# Reading the surface of a bacterial N-acetyltransferase, one substitution at a time

The target is [Ribosomal protein bS18]-alanine N-acetyltransferase from Desulfuromonas sp.

Target sequence: MEGPIPVTEIRRLSVQDIATIANIEQLTNPSPWTVAQFRAELENPASRFDLLIADGRIAAFICAWIVADEMQIQDVATAPAEQRRGYAAQLLDHALLNARNEGVAKVFLEVRKGNFPARQLYLKFGFSITGVRPRYYSDNEDALLMLLDFDQ

Starting binder sequence: MSEEEKKRNQEKLQKLLEIAKTFAKVLPGKDLNKSIERVIRAIQNGSIEPDEETLDEILRLLRKAKRRQ

Modelled complex:
Amino acid sequence: MEGPIPVTEIRRLSVQDIATIANIEQLTNPSPWTVAQFRAELENPASRFDLLIADGRIAAFICAWIVADEMQIQDVATAPAEQRRGYAAQLLDHALLNARNEGVAKVFLEVRKGNFPARQLYLKFGFSITGVRPRYYSDNEDALLMLLDFDQ
Amino acid sequence: MSEEEKKRNQEKLQKLLEIAKTFAKVLPGKDLNKSIERVIRAIQNGSIEPDEETLDEILRLLRKAKRRQ
């Protein structure tokens, strides 16, 4: 095996990270969250907000809420220059492992119907499609509802 | 509703209340935030029973409010 292997680390969001996270969000989400919304996640006790750091750079993030025995994945983004390197999958794997350790039984998410890469990632992790919310996003795109049930 | 389901629903309600309070100042659509808070208060004071469907609706409204700015 030859070639550089990036040094990666997963850590929690801190206030110093918000400007960078908001920039990644702006570049990757058609309806981006605001800086104030990201700051509010720091004060949200249900929030599980992790970053992937690759060679000292913030490359990706995942935000989820744990409420009782359920996790709701709120947002997953990878900086455009860092895409297609498996970082979203690493973050998702880490988040799901921690959810199981916290006693989560079910994980829910919503994904744009046209976001085929994200849909394929979630299917690979064992999520199944359970429904559709018509015209859910601000541009009227449908959302697919997906569920991972750890007890199956 | 079993005792275990009641406990789960009460725990979920408390977390949803905390989320709603955290985001109340930063989400657009003050009327939507008021509606969410009113429903949660009604559950807390016993006017509405917190069943799974009602709690899922509150969660859906919170998530939608975050997206509709």

Everything here is computed: the structures are models, and each verdict of better or worse is a prediction model's judgement of the interface, not a laboratory measurement.

## Helix 1 beside V67, and helix 2

What happens when K15, in the binder's helix 1, becomes arginine (K15R)? The mutant shows no clear change in predicted binding, so the starting design remains the best design so far. K15 lies along the target's V67 and near the target's R48, which shares its charge. R15 still lies along V67. Probably little changes because one long, positive side chain replaces another.

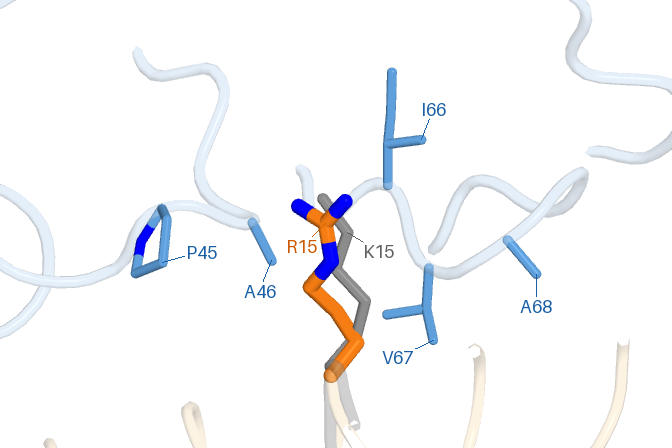
Close-up of K15R, with the old side chain gray, the new one orange, and the target's P45, A46, I66, V67 and A68 blue. Only one of the repeated predictions is pictured each time, with dashes for its possible hydrogen bonds; the description keeps to bonds found in a majority of the models.

And if S35, in the binder's helix 2, becomes glutamate (S35E)? Again there is no clear predicted change, and the substitution is not kept. Neither S35 nor E35 touches the target, which probably explains why the added negative charge matters so little.

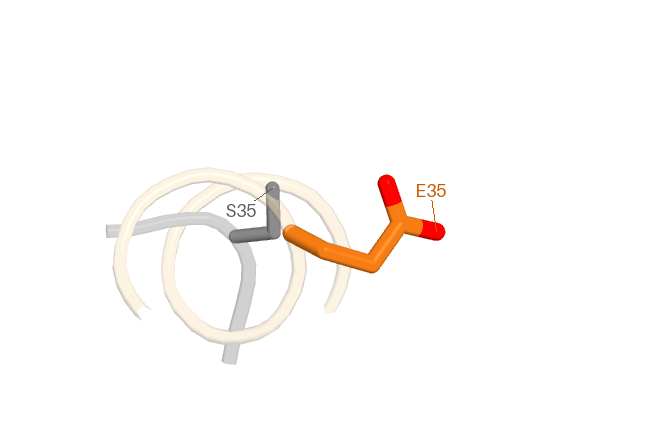
Close-up of S35E, where no target residue is close enough to be drawn.

## Helix 3 beside R133

What does a large aromatic ring do at position 60 of the binder's helix 3 (R60F)? Predicted binding stays about level, and R60 stays. R60 rests against the target's R133, another positive charge. F60 touches R133 and also Y136, while the binder's R63 gains contact with Q72. The contacts look slightly richer, yet they don't explain why no gain follows.

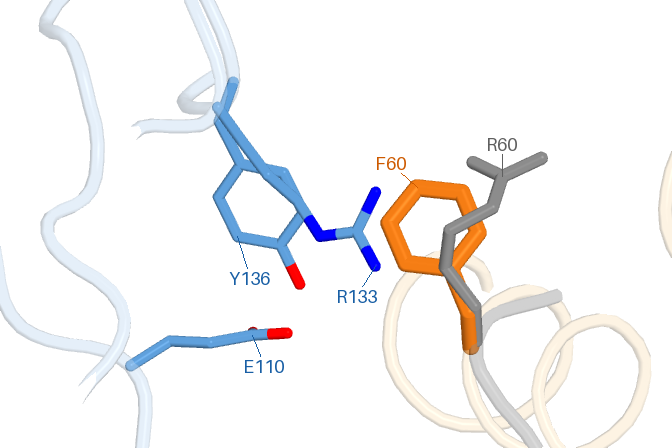
Close-up of R60F beside the target's E110, R133 and Y136.

Now take three substitutions at once: L16R in helix 1, with R60Q and K66M in helix 3. How does this mutant fare? It is predicted to bind far worse, and none of the three is carried forward. In the best design so far, L16 rests on the target's V67 and R60 on R133. K66 touches W33 and W65, forms a salt bridge with E41, and has a backbone hydrogen bond to Q37. The mutant's placement on the target is too uncertain for new contacts to be read. Putting a charge where a greasy leucine met V67 is a plausible cause, but the trio cannot be separated.

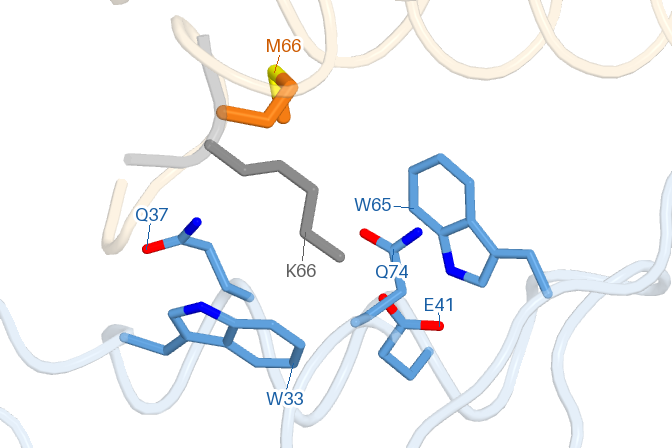
Close-up of K66M, laid onto the earlier design's pose, with the target's W33, Q37, E41, W65 and Q74.

What of four substitutions together: K15T in helix 1, R60H in helix 3, and R68D and Q69N in the tail? This mutant brings a predicted gain, and all four are carried forward. T15 still touches V67, H60 still touches R133, and N69 keeps the side-chain hydrogen bond to the backbone of P32. Position 68 touches nothing before or after. Less positive charge near the target's R48 and R133 may help, though R60F also removes charge without a clear gain. Which of the four matters stays open.

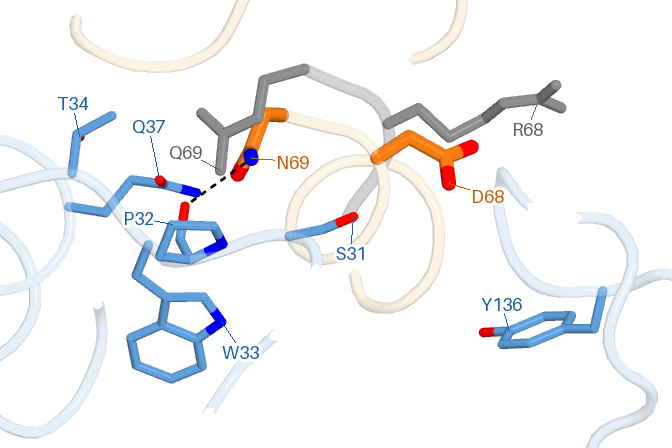
Close-up of Q69N and R68D near the target's S31, P32, W33, T34, Q37 and Y136.

Can polar or charged side chains serve at three more places, with F23R in helix 1 and E52H and H60E in helix 3? The mutant is predicted to bind worse, and the best design so far stands. F23 lies against the target's A40, E41, N44 and W65; R23 holds on to none of them. H52 only grazes E70. E60 gains a salt bridge with R133 but sits near E110, which shares its charge. Elsewhere, R8 loses its salt bridge with E70, and V26 its contact with Q37. Losing the aromatic ring at 23 is a likely cause, though the three changes come together.

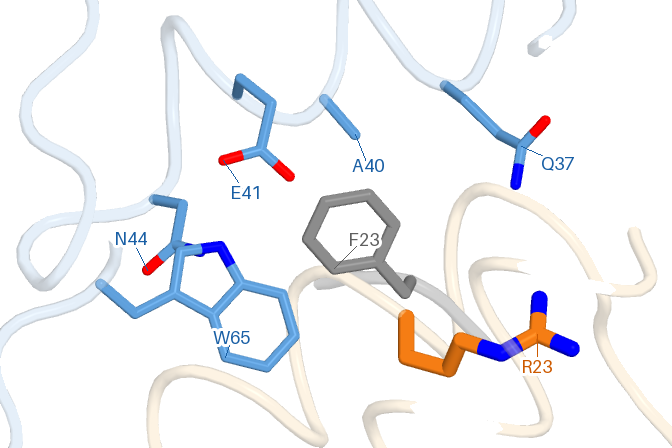
Close-up of F23R near the target's Q37, A40, E41, N44 and W65.

## The end of helix 3, near W33 and Y137

What does K66M do on its own? It gives a predicted gain, and M66 is carried forward. M66 keeps the contacts with the target's W33 and W65 and the backbone hydrogen bond to Q37, but gives up the salt bridge with E41. F23 now also touches Q37, and R67's side chain hydrogen-bonds to the backbone of Q74. An uncharged, greasy side chain probably suits the two tryptophans better than a charged one. In this setting, at least, M66 is no handicap, so the earlier triple mutant's trouble may lie with its other changes.

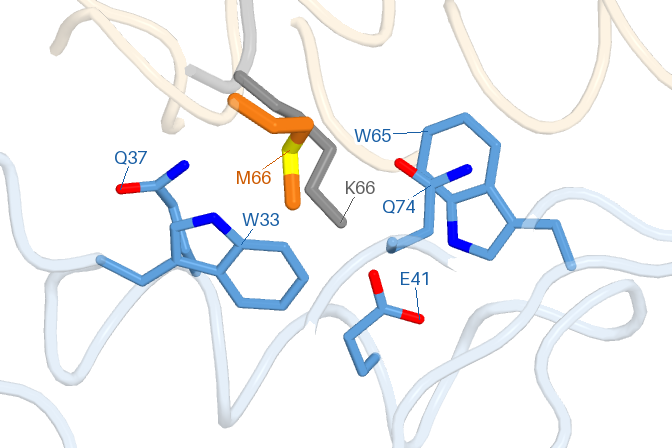
Close-up of K66M near the target's W33, Q37, E41, W65 and Q74.

Next door, does R67 need to be arginine, or will histidine do (R67H)? Predicted binding is about the same, and R67 stays. R67 forms a salt bridge with the target's E110, hydrogen-bonds to the backbone of Q74, and touches Y136 and Y137. H67 keeps only Y137. The contacts don't explain why losing so much costs so little.

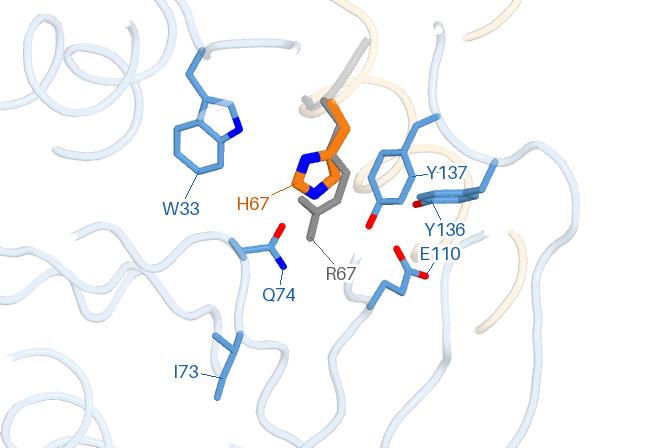
Close-up of R67H near the target's W33, I73, Q74, E110, Y136 and Y137.

Does a small polar side chain at position 65 of helix 3 (A65S) make a difference? None that is clear, and A65 is kept. Neither residue reaches the target, and the two differ little in size, so a flat result is unsurprising.

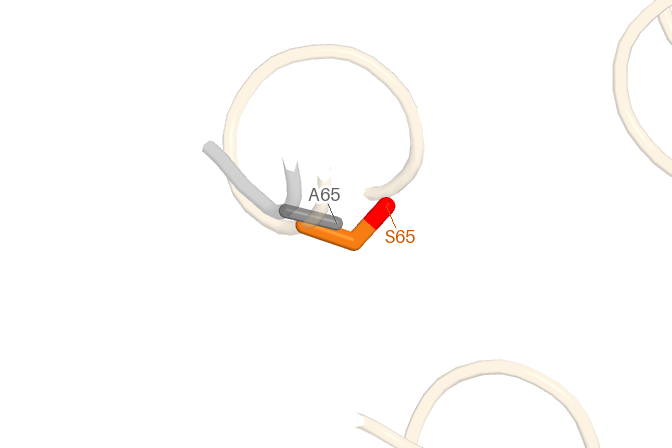
Close-up of A65S, where no target residue is close enough to be drawn.

What if the charge at position 67 is reversed (R67D)? There is still no clear predicted change, and R67 stays. D67 loses every favorable contact R67 had and sits near E110, a fellow negative charge. That chemistry would suggest a loss; the contacts don't show why none appears.

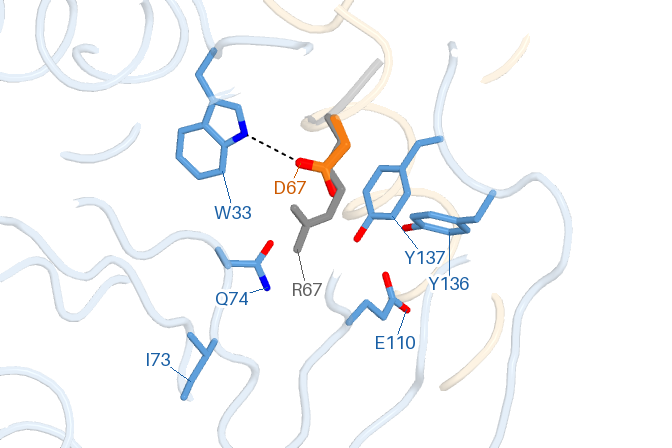
Close-up of R67D near the target's W33, I73, Q74, E110, Y136 and Y137.

## Helix 2, and helix 3 again

Back in helix 2, what does V39R do? The mutant is predicted to bind better, and R39 is carried forward. Yet neither V39 nor R39 touches the target. The cause may lie within the binder itself, but the contacts cannot say.

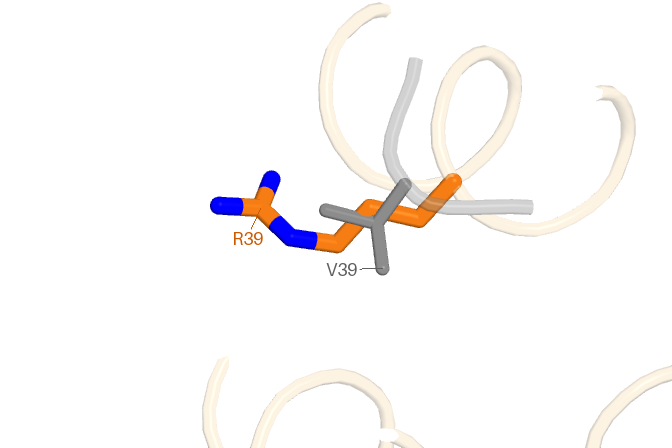
Close-up of V39R, where no target residue is close enough to be drawn.

With R39 in place, does R67H behave differently? No clear change appears this time either, and R67 remains. H67 now touches Y136 rather than Y137, again without the links to E110 and Q74. The binder's K64 also loses its side-chain hydrogen bond to the backbone of Y136. As before, the lost contacts have no visible price.

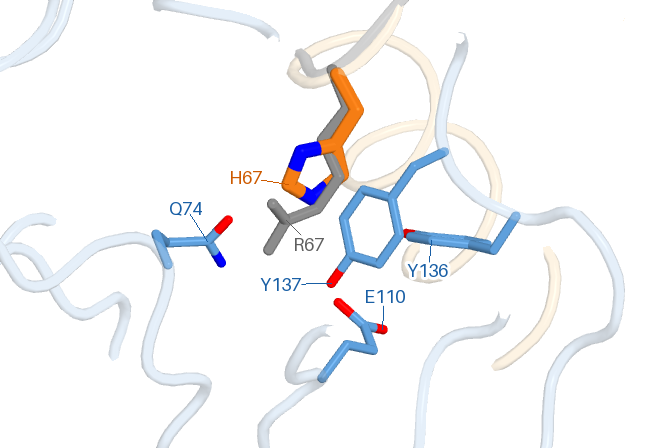
Close-up of R67H near the target's Q74, E110, Y136 and Y137.

If a greasy side chain is at home at position 66, is a bigger, aromatic one at home too (M66F)? The mutant is predicted to bind worse, and M66 stays. F66 keeps W33, Q37 and the backbone hydrogen bond to Q37, and gains E41, but loses W65. Around it, F23 lets go of E41 and N44, while R63 trades Q74 for W65 and V26 reaches A40. The rigid ring probably fits this spot less easily than flexible methionine.

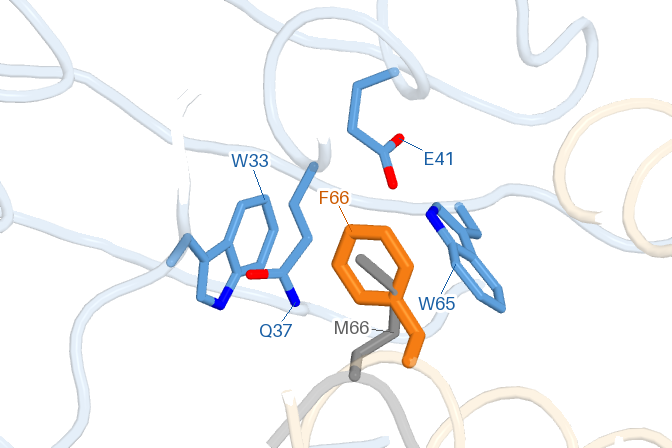
Close-up of M66F near the target's W33, Q37, E41 and W65.

## Helix 1 beside E70

Can histidine stand in for lysine at position 12 of helix 1 (K12H)? The mutant suffers a large predicted loss, and K12 stays. K12 touches the target's V67 and forms a salt bridge with E70. H12 keeps V67 and adds A68, but the salt bridge is gone. Histidine is shorter and mostly uncharged at neutral pH, so it probably cannot replace lysine's pairing with E70.

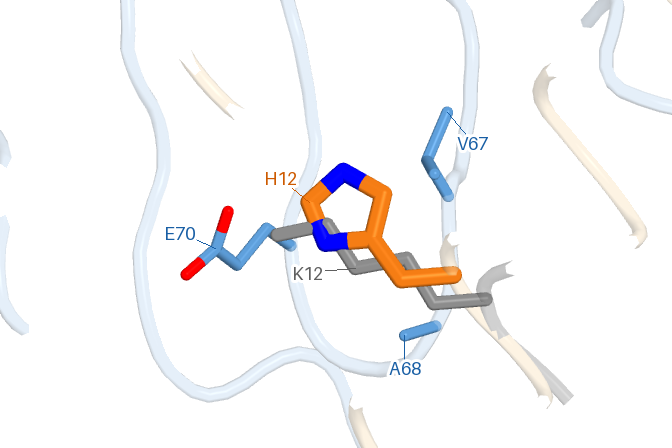
Close-up of K12H near the target's V67, A68 and E70.

## The loop after helix 1, and the tail

What happens when R67H is joined by G29N, in the loop after helix 1, and E37Q, in helix 2? The trio brings a predicted gain, and all three are carried forward. H67 gives up E110 and Y136, but touches W33 and Y137, keeps a side-chain hydrogen bond to the backbone of Q74, and adds a backbone hydrogen bond to S31. M66 gains a backbone hydrogen bond to W33. Positions 29 and 37 touch nothing before or after. Since R67H alone twice shows no clear change, the gain probably needs one or both partners; the contacts don't say how.

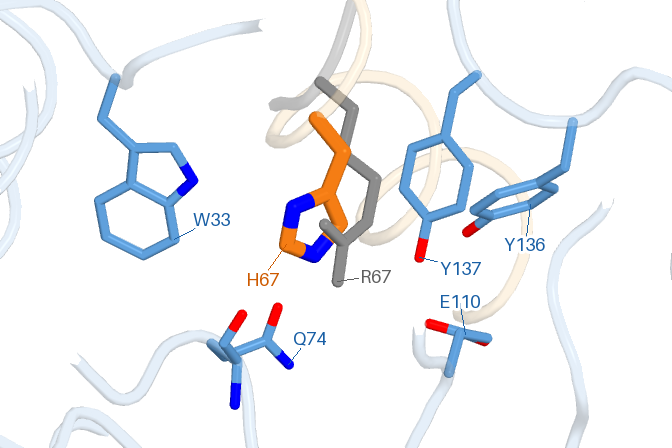
Close-up of R67H near the target's W33, Q74, E110, Y136 and Y137.

How does the design take R8K in helix 1, L27S in the loop and N69M in the tail? This mutant is predicted to bind far worse, and none of the three is kept. K8 holds D69 but loses the salt bridge with E70. S27 loses L27's slight contact with Q37. M69 touches T34 and Q37, but N69's hydrogen bonds to Q37 and the backbone of P32 disappear. Lost polar pairing at 8 and 69 may be to blame, though no single change can be singled out.

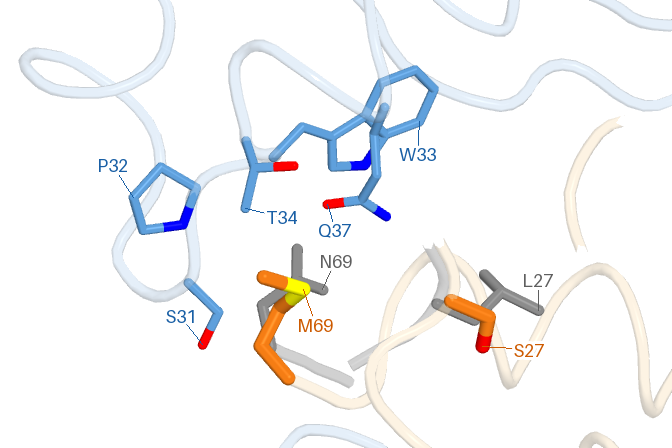
Close-up of N69M and L27S near the target's S31, P32, W33, T34 and Q37.

Do charges placed away from the target matter, with E4K in helix 1, Q44E in helix 2 and S47E in the loop beyond? Predicted binding shows no clear change, and the best design so far stands. None of the three positions touches the target before or after, which is probably why.

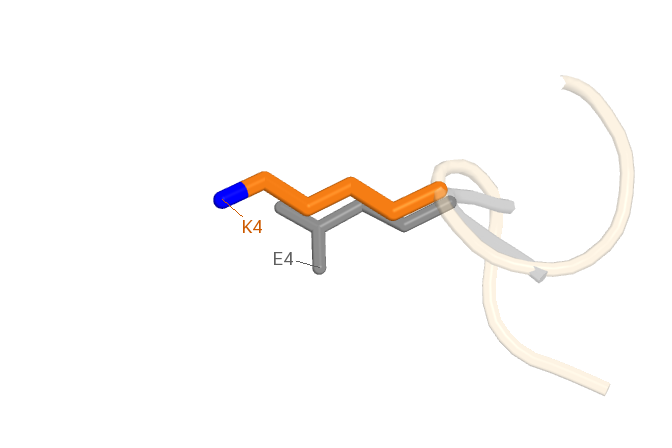
Close-up of E4K, where no target residue is close enough to be drawn.

Finally, what do V26N and L27F in the loop do together with H67F in helix 3? The mutant is predicted to bind worse, and is not kept. N26 swaps A36 and Q37 for A40 and a hydrogen bond to E43. F27 touches A36, Q37 and A40. F67 meets W33, E41, W65 and Q74, but loses Y137 and the hydrogen bonds to S31 and Q74. K25 gains a salt bridge with E43 and R63 touches W65, yet F23 loses A40, E41 and N44. The bulky new rings may disturb F23's packing, but the changes come as a set.

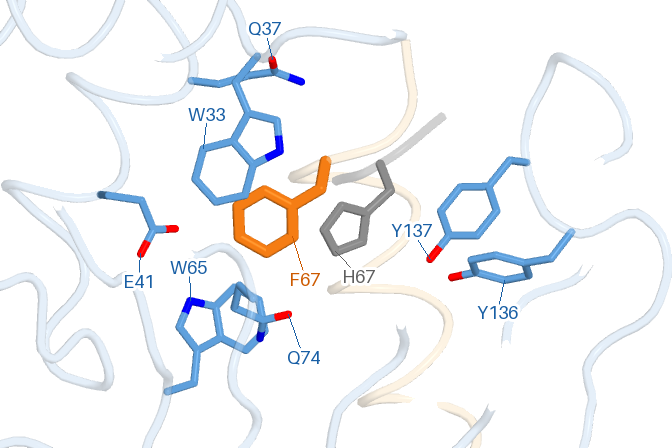
Close-up of H67F near the target's W33, Q37, E41, W65, Q74, Y136 and Y137.

The overall best is therefore the mutant that added G29N, E37Q and R67H to K15T, R60H, R68D, Q69N, K66M and V39R. It is predicted to bind far better than the starting design.

Final binder sequence: MSEEEKKRNQEKLQTLLEIAKTFAKVLPNKDLNKSIQRRIRAIQNGSIEPDEETLDEILHLLRKAMHDN

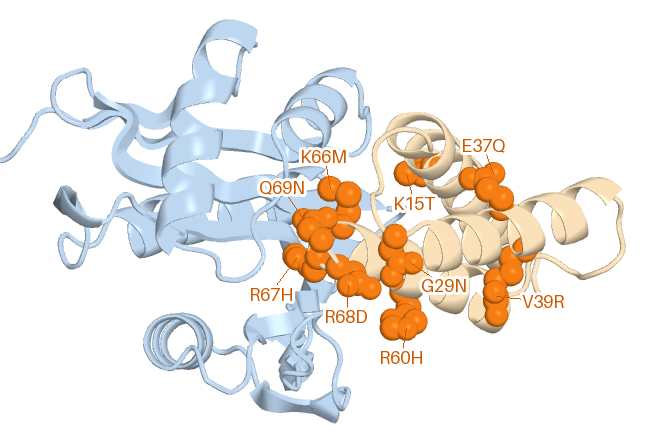
The whole final complex, target pale blue and binder pale orange, with the side chains that differ from the start as orange spheres.

## What this target wants from a binder

The clearest predicted demands are at positions 12 and 66, where single substitutions isolate the effect. Position 12 favors lysine, whose positive charge pairs with the target's E70; histidine there is costly. Position 66 favors methionine beside W33 and W65, over both charged lysine and bulkier phenylalanine.

Other demands are less certain, because their evidence comes from combined changes. The predictions appear to favor a greasy side chain at 16 against V67, an aromatic one at 23 against A40, E41, N44 and W65, and arginine at 8, which pairs with both D69 and E70. At 69, a polar side chain that hydrogen-bonds to the backbone of P32 looks safer than methionine. R63, paired with E110, is never changed, so its importance is untested.

Position 67 is forgiving: histidine and aspartate alone make no clear difference, and phenylalanine appears only in a losing set. Position 60 accepts phenylalanine, and histidine sits there in the best design. Away from the target, most changes do little, but V39R shows that a residue without contacts can still shift the prediction.

What the predictions advise against, then, is giving up the positive charge facing E70, crowding the pocket around M66, and, more tentatively, placing charge where L16 and F23 make their greasy contacts.